The target is a DUF4760 domain-containing protein from Pseudomonadota, and the sequence used here may be one domain of a longer chain. The binder is a minibinder of 68 residues. Everything below, structures and outcomes alike, comes from computational prediction; no binding has been measured in an assay.

Target: MSTTWIEVADTALKIGLGAMITAVSGYLMLKRNQNHELEKERRARFYDLQEQKKKIYVDFLSKSEALVQSYLSSTFCGDTEDYKEYLTSFNQVQIMSEDEIRIAAYNLLSSVNVFICSNKNTPDYDDLKAYRTDVNAKVGFFQKVVQVEVTREYESA
Starting binder: GKENVEKLLRATRWFLRNGLYFAADSIYEATRRFDAESLRAVIEVFETSSSPHVQEVARKLRERLAAM

Predicted complex (target, then binder):
């Protein structure tokens, strides 16, 4: 009687432990699948945002160069569609970017403004060369700081 | 020359009209070689602005004018 009762209790404990282990394993597997799906979504969002930023940075750089080319031999007189589009591209950089990139973009914008507003009819080629060199330096620095961001790999939490 | 000074003055007025006060620093640099008359024209445009930043740049241009 008591030996049989002990065997029943032992079997019940083993079945209960087995069921508990199975339930815990199933729960852990479900949580792992849910976390895996969340992680896939975070990774996809990270790289999608990074691609959007690349497009914005390339567009801003492209418009910077286009303005310099447009004003190689003439002085900016305001109220042009290409300059308004340039400001739009600058504002996109300012909204989406960390402070280091925002500062680099502002310095590039400023150097482009100096060049396009400078007098192209007076033969002060040293000043014009210096202003264009400054644009090129700011382009290079902007490229350097944005490269760090757009080549960053996703880091899991 | 004279044509590019007029273009710069139009650009300056356009920047100020549109609240683009950050451009005052670029105009300050772009006008380094202006004669006194042209520089005074830029200063007078800047002095019409209510922006503290533009007024500070106007003050710096007046210092440049006085050193001429």
């Amino acid at each position: 009687m008591s030996t049989t009762w002990i065997e029943v209790a032992d079997t019940a404990l083993k079945i209960g432990l087995g069921a508990m282990i199975t339930a815990v394993s199933g729960y852990l597997m479900l949580k792992r699948n849910q976390n895996h799906e969340l992680e896939k979504e975070r990774r996809a969002r990270f790289y999608d945002l990074q691609e959007q930023k690349k497009k914005i940075y390339v567009d801003f750089l492209s418009k910077s160069e286009a303005l310099v080319q447009s004003y190689l031999s003439s002085t900016f007189c305001g109220d042009t569609e290409d300059y308004k589009e340039y400001l739009t591209s600058f504002n996109q950089v300012q909204i989406m970017s960390e402070d280091e990139i925002r500062i680099a973009a502002y310095n590039l914008l400023s150097s482009v403004n100096v060049f396009i507003c400078s007098n192209k009819n007076t033969p002060d080629y040293d000043d014009l060369k210096a202003y264009r060199t400054d644009v090129n330096a700011k382009v290079g620095f902007f490229q350097k700081v944005v490269q760090v961001e757009v080549t960053r790999e996703y880091e899991s939490a | 020359g004279k044509e590019n000074v007029e273009k710069l003055l139009r650009a300056t007025r356009w920047f100020l009209r549109n609240g683009l006060y950050f451009a005052a620093d670029s105009i300050y640099e772009a006008t380094r070689r202006f004669d006194a008359e042209s520089l005074r024209a830029v200063i007078e445009v800047f002095e019409t602005s209510s922006s503290p930043h533009v007024q500070e740049v106007a003050r710096k241009l007046r210092e440049r004018l006085a050193a001429m």

The site on the target combines helices and loops. One helical stretch offers Y83, K84 and L87. Another runs through Y106, S110, N113, V114 and C117, with D127 and Y131 on a further helical segment. Two loops frame them: T75 to D79 on one side, and S118 to D124 on the other. The surface is therefore mixed, with a small nonpolar patch around F76, V114 and C117, aromatic rings at Y83, Y106 and Y131, polar groups at T75, S110, N119 and N121, and acids at D79, D124 and D127.

The starting binder meets this site with its first two helices and the loops that follow them. On helix 1, N4 hydrogen-bonds with T75, N119 and N121, K7 and A11 lie along the 75-77 loop, L8 touches C117, W14 covers G78, D79, Y83 and K84, and F15 sits among F76, Y83 and C117. On helix 2, F22 rests against Y106 and L109, S26 bonds to the backbone of S110, I27 and A30 reach C117, and E29 contacts V114 and Y131. In the loop after helix 2, R33 forms salt bridges with D124 and D127.

The first design makes the change L8->F, and it is predicted to be severely damaging. L8 is on helix 1, where its side chain rests on the target's C117. With phenylalanine there, the model no longer settles on a confident placement of the binder, so there are no new contacts to compare. A likely reason is size: the ring is bulkier than leucine, and the space near C117 may not admit it. The starting design remains the current lead.

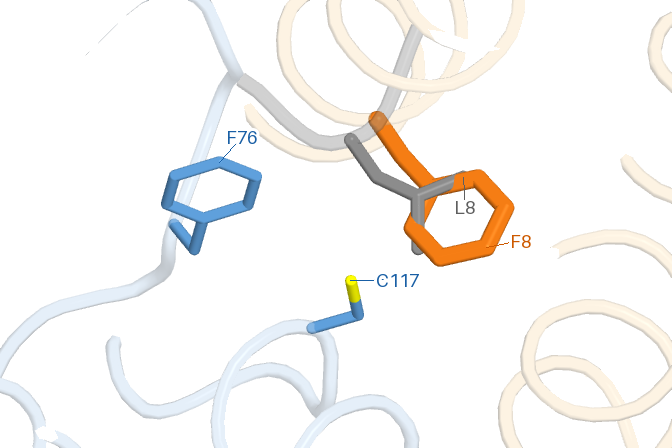
L8->F on helix 1, with target residues F76 and C117; the old side chain is gray, the new one orange and the target's residues blue. Dashes in these pictures mark polar contacts in a single prediction; the text counts only contacts that most of the models share.

The second design carries W14->T, for a large predicted loss. W14 has a broad footprint in the lead, lying over G78, D79, Y83 and K84 and hydrogen-bonding to D79. The threonine version gives no reliable docked arrangement. Threonine is much smaller and has no aromatic ring, so it probably cannot cover the same surface. The lead is unchanged.

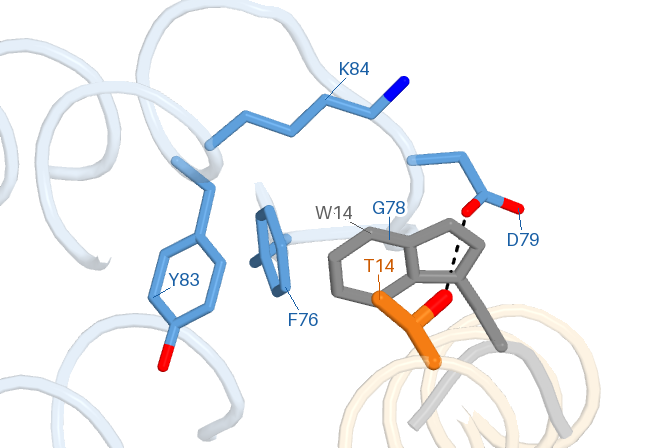
W14->T on helix 1, beside target residues F76, G78, D79, Y83 and K84.

Next comes N4->L, which is computed to be strongly unfavorable. N4 sits near the start of helix 1, hydrogen-bonding with T75, N119 and N121 and nestling against all three. With leucine, the prediction loses its confident pose. Leucine can fill space but cannot hydrogen-bond through its side chain, which plausibly leaves these polar target residues without a partner. The starting design still leads.

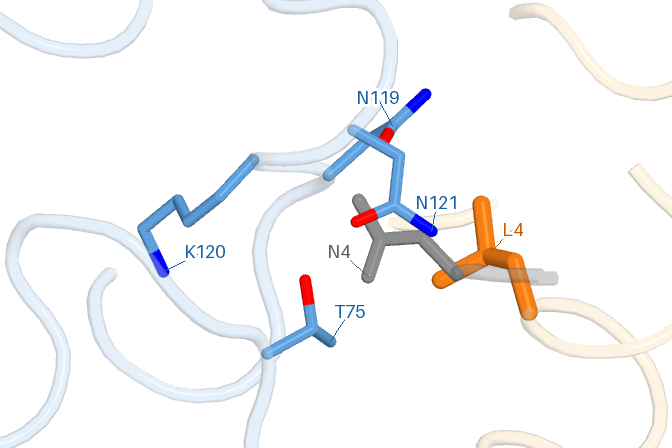
N4->L near the start of helix 1, with target residues T75, N119, K120 and N121.

The fourth design changes the loop after helix 2 with R33->E, and its predicted affinity falls plainly, though less drastically than in the designs so far. R33 is positively charged and forms salt bridges with D124 and D127. Glutamate puts a negative charge close to those same two acids, so attraction likely becomes repulsion. The change is not kept.

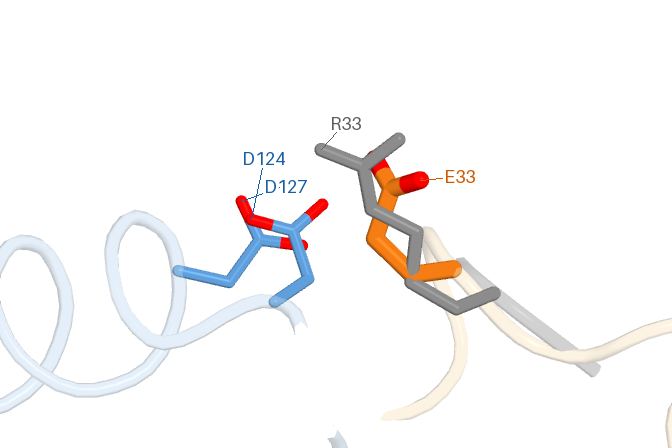
R33->E in the loop after helix 2, facing target residues D124 and D127.

In the fifth design, F22->Y brings a predicted gain, and it becomes the current lead. F22 opens the target-facing side of helix 2, against Y106 and L109. Tyrosine keeps the contact with Y106 but gives up the one with L109. Elsewhere, W14 gains contact with F76 and D25 gains a hydrogen bond to Y106, while N4 loses its bond to N119, L8 has only marginal contact with C117, and A11 loses a backbone bond with C77. The tally is mixed and doesn't settle the cause; one possibility is that tyrosine's hydroxyl suits this partly polar spot better than a bare ring.

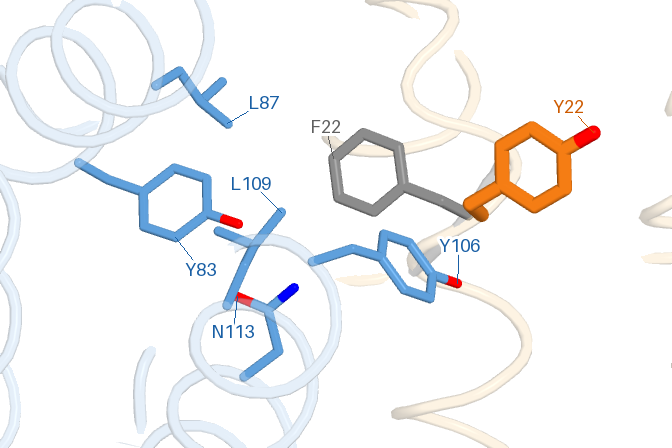
F22->Y on helix 2, with target residues Y83, L87, Y106, L109 and N113.

The same position is changed again in Y22->R, and predicted affinity stays about level. Arginine, like tyrosine, lies against Y106. The two differ greatly in shape and charge, but both combine reach with a polar end, which may be why the model hardly separates them. With no clear advantage, arginine is not carried forward, and Y22 stays.

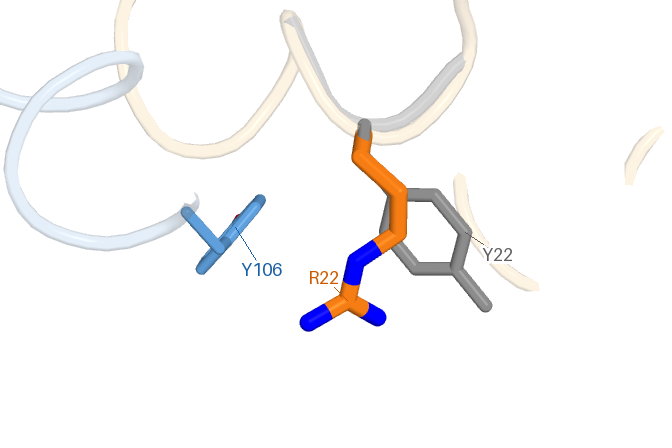
Y22->R on helix 2, next to target residue Y106.

I27->M follows, with a large predicted loss. I27 faces C117 from the middle of helix 2. Methionine is also nonpolar, yet the model finds no dependable pose for this version. Since hydrophobic character is retained, the difference may lie in shape: methionine is longer and more flexible than the compact, branched isoleucine. The lead keeps I27.

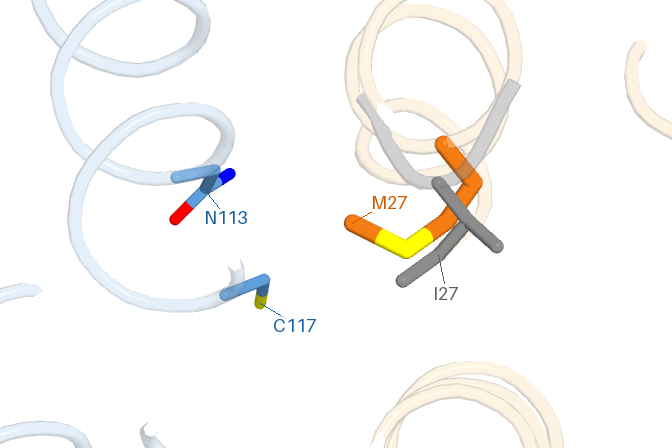
I27->M on helix 2, with target residues N113 and C117.

The next design returns to helix 1 with L8->D, which is predicted to be highly damaging. In the current lead, L8 makes only slight contact with C117, but replacing it with aspartate still costs the model its confident placement. A charged side chain probably fits poorly in this nonpolar setting. Together with L8->F, this shows leucine preferred over both a larger ring and a charge, even though its direct contact is small. L8 stays.

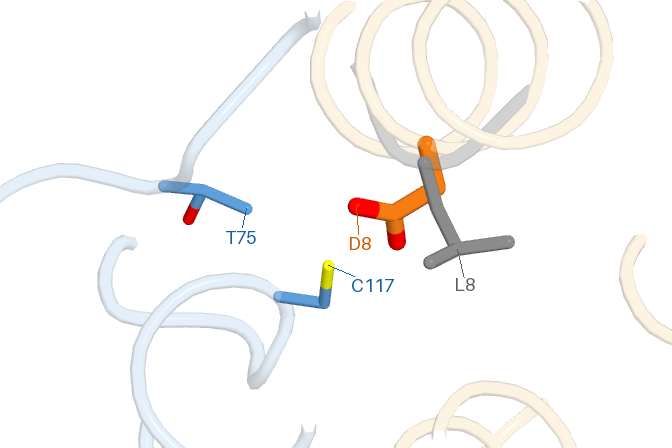
L8->D on helix 1, with target residues T75 and C117.

The ninth design makes F34->Y, in the loop after helix 2, and it is computed to be favorable, by a plain margin; it takes over as the current lead, carrying Y22 and Y34 together. Neither the old side chain nor the new one has a steady contact with the target. Other residues do shift: N4 now lies against T75 and N121, and E29 gains a hydrogen bond to Y131, while W14 loses F76 and D25 loses its bond to Y106. These changes accompany the gain, but they don't show how position 34 would cause it, so the reason stays open.

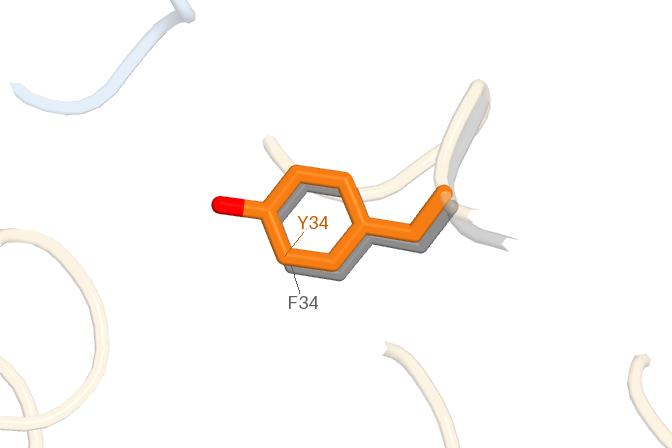
F34->Y in the loop after helix 2, where no target residue is close enough to be drawn.

With N4->D, predicted affinity is essentially unchanged. In the lead, N4 hydrogen-bonds to T75 and touches T75, N119 and N121. Aspartate keeps the bond to T75 and the contacts with N119 and N121, and adds a bond to the backbone of N121; G1 also gains a backbone bond to T122. Asparagine and aspartate are nearly the same size and both can hydrogen-bond, which fits the even result. The lead keeps N4.

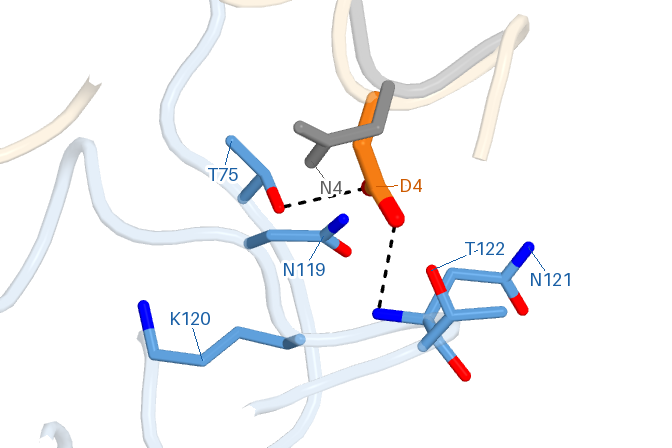
N4->D near the start of helix 1, with target residues T75, N119, K120, N121 and T122.

A23->V, on helix 2, is predicted to be tolerated, with no real movement either way. A23 only grazes N113; valine grazes both N113 and Y83. At the same time, S26 loses a hydrogen bond to S110 and I27 loses its contact with C117. The slightly larger side chain seems to find room but little to hold, and the lead stands.

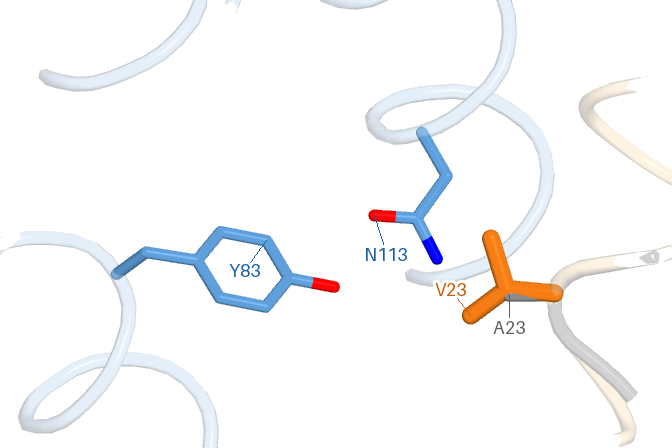
A23->V on helix 2, with target residues Y83 and N113.

Next is A30->K, for a large predicted loss. A30 is a small residue near the end of helix 2, sitting against C117. Once lysine replaces it, the model offers no trustworthy pose. Lysine is both long and charged, and either property could be at odds with a close, nonpolar contact; this one change can't separate them. A30 is retained.

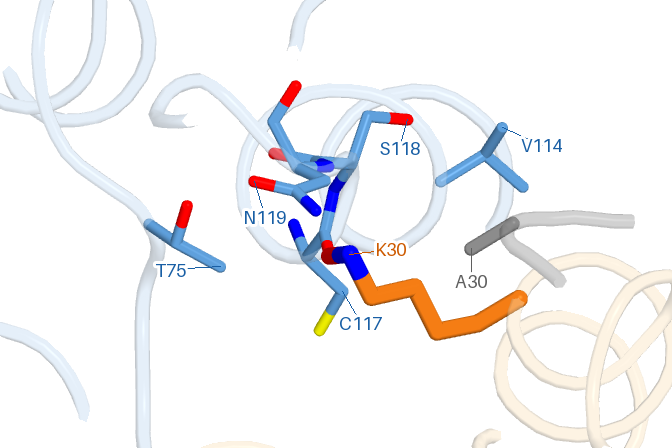
A30->K on helix 2, with target residues T75, V114, C117, S118 and N119.

The design with F15->L is also predicted to lose a great deal of affinity. Here the contacts can be compared: F15 reaches F76, Y83 and C117, whereas leucine keeps only Y83. Leucine is nonpolar too, so hydrophobicity alone appears insufficient; the smaller side chain likely can't span all three neighbors. F15 stays in the lead.

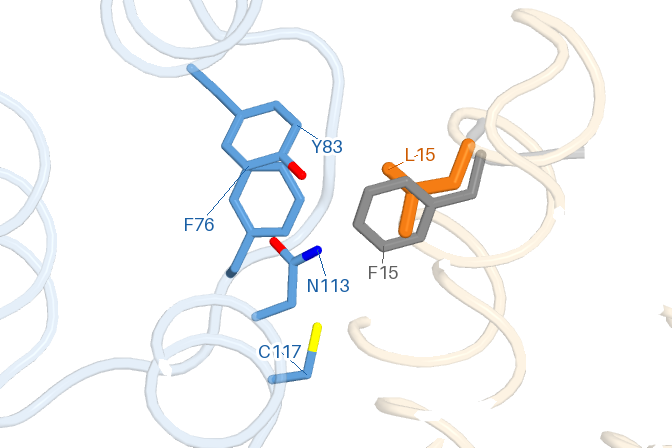
F15->L on helix 1, with target residues F76, Y83, N113 and C117.

E29->H leaves predicted affinity roughly where it was. E29 contacts V114 and Y131, with hydrogen bonds to Y131 from both its backbone and its side chain. Histidine retains the contact with V114 and the backbone bond, but loses the side-chain bond and the packing against Y131, and S26 loses a bond to S110. The backbone bond doesn't depend on side-chain identity, which may help explain the tolerance. E29 is kept.

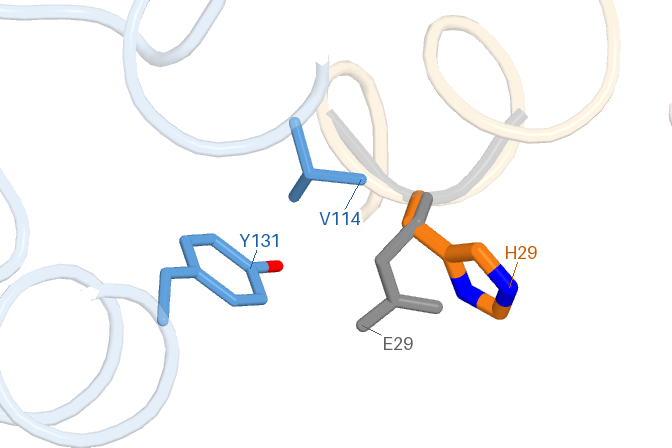
E29->H on helix 2, with target residues V114 and Y131.

S26->G, one helical turn earlier, is computed to be strongly unfavorable. S26 hydrogen-bonds to S110, including its backbone, and sits against N113 and V114. The glycine version has no confident pose. Glycine has no side chain to make those bonds, and it also tends to loosen helices, so the loss may come from either effect or both. The lead still carries S26.

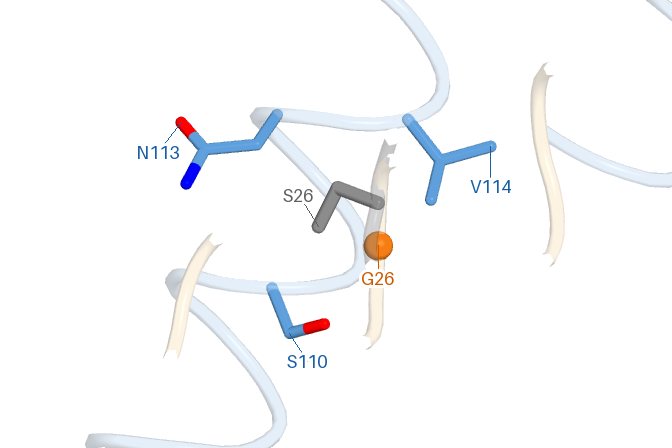
S26->G on helix 2, with target residues S110, N113 and V114.

The last design, N4->T, takes a plain predicted loss. Threonine hydrogen-bonds to N119 and N121, but it loses the bond to T75 and the contacts with T75 and N121, keeping only N119 close by. It is polar but shorter than asparagine, so reach may matter here as well as hydrogen bonding. The change is dropped.

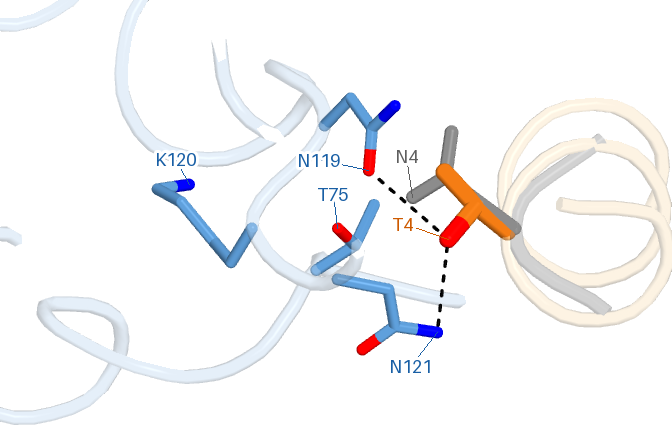
N4->T near the start of helix 1, with target residues T75, N119, K120 and N121.

The best design overall is therefore the start plus F22->Y and F34->Y, with a large predicted gain over the starting binder and a confident predicted interface.

Final binder: GKENVEKLLRATRWFLRNGLYYAADSIYEATRRYDAESLRAVIEVFETSSSPHVQEVARKLRERLAAM

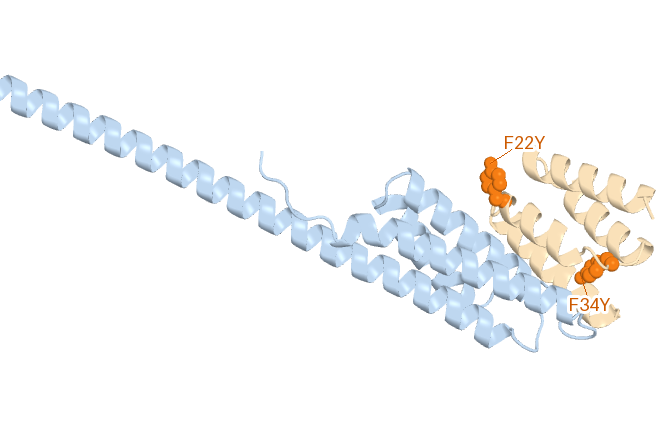
The whole final complex, with the target in pale blue, the binder in pale orange, and the side chains that differ from the start, Y22 and Y34, as orange spheres.

What the predictions favor is a binder whose helix 1 brings two large aromatics to the target: W14 over G78, D79, Y83 and K84, and F15 among F76, Y83 and C117. Much smaller side chains there are predicted to be very costly. Around C117, they favor a close nonpolar fit, with L8, I27 and A30 all unchanged; extra bulk, altered shape or charge fares badly in the versions tried. Position 4 needs a polar side chain of about asparagine's size to meet T75, N119 and N121: aspartate matches it, threonine falls short and leucine fails badly. S26 is best left alone beside S110, and position 33 should stay positive opposite D124 and D127, never acidic.

Other positions allow more freedom. Position 22 favors tyrosine over phenylalanine against Y106, with arginine about equal to tyrosine, while 23 and 29 each accept the one substitution tried. Tyrosine at 34 is worth keeping for its predicted gain, but with no contact to explain it, it is a weak basis for a general rule.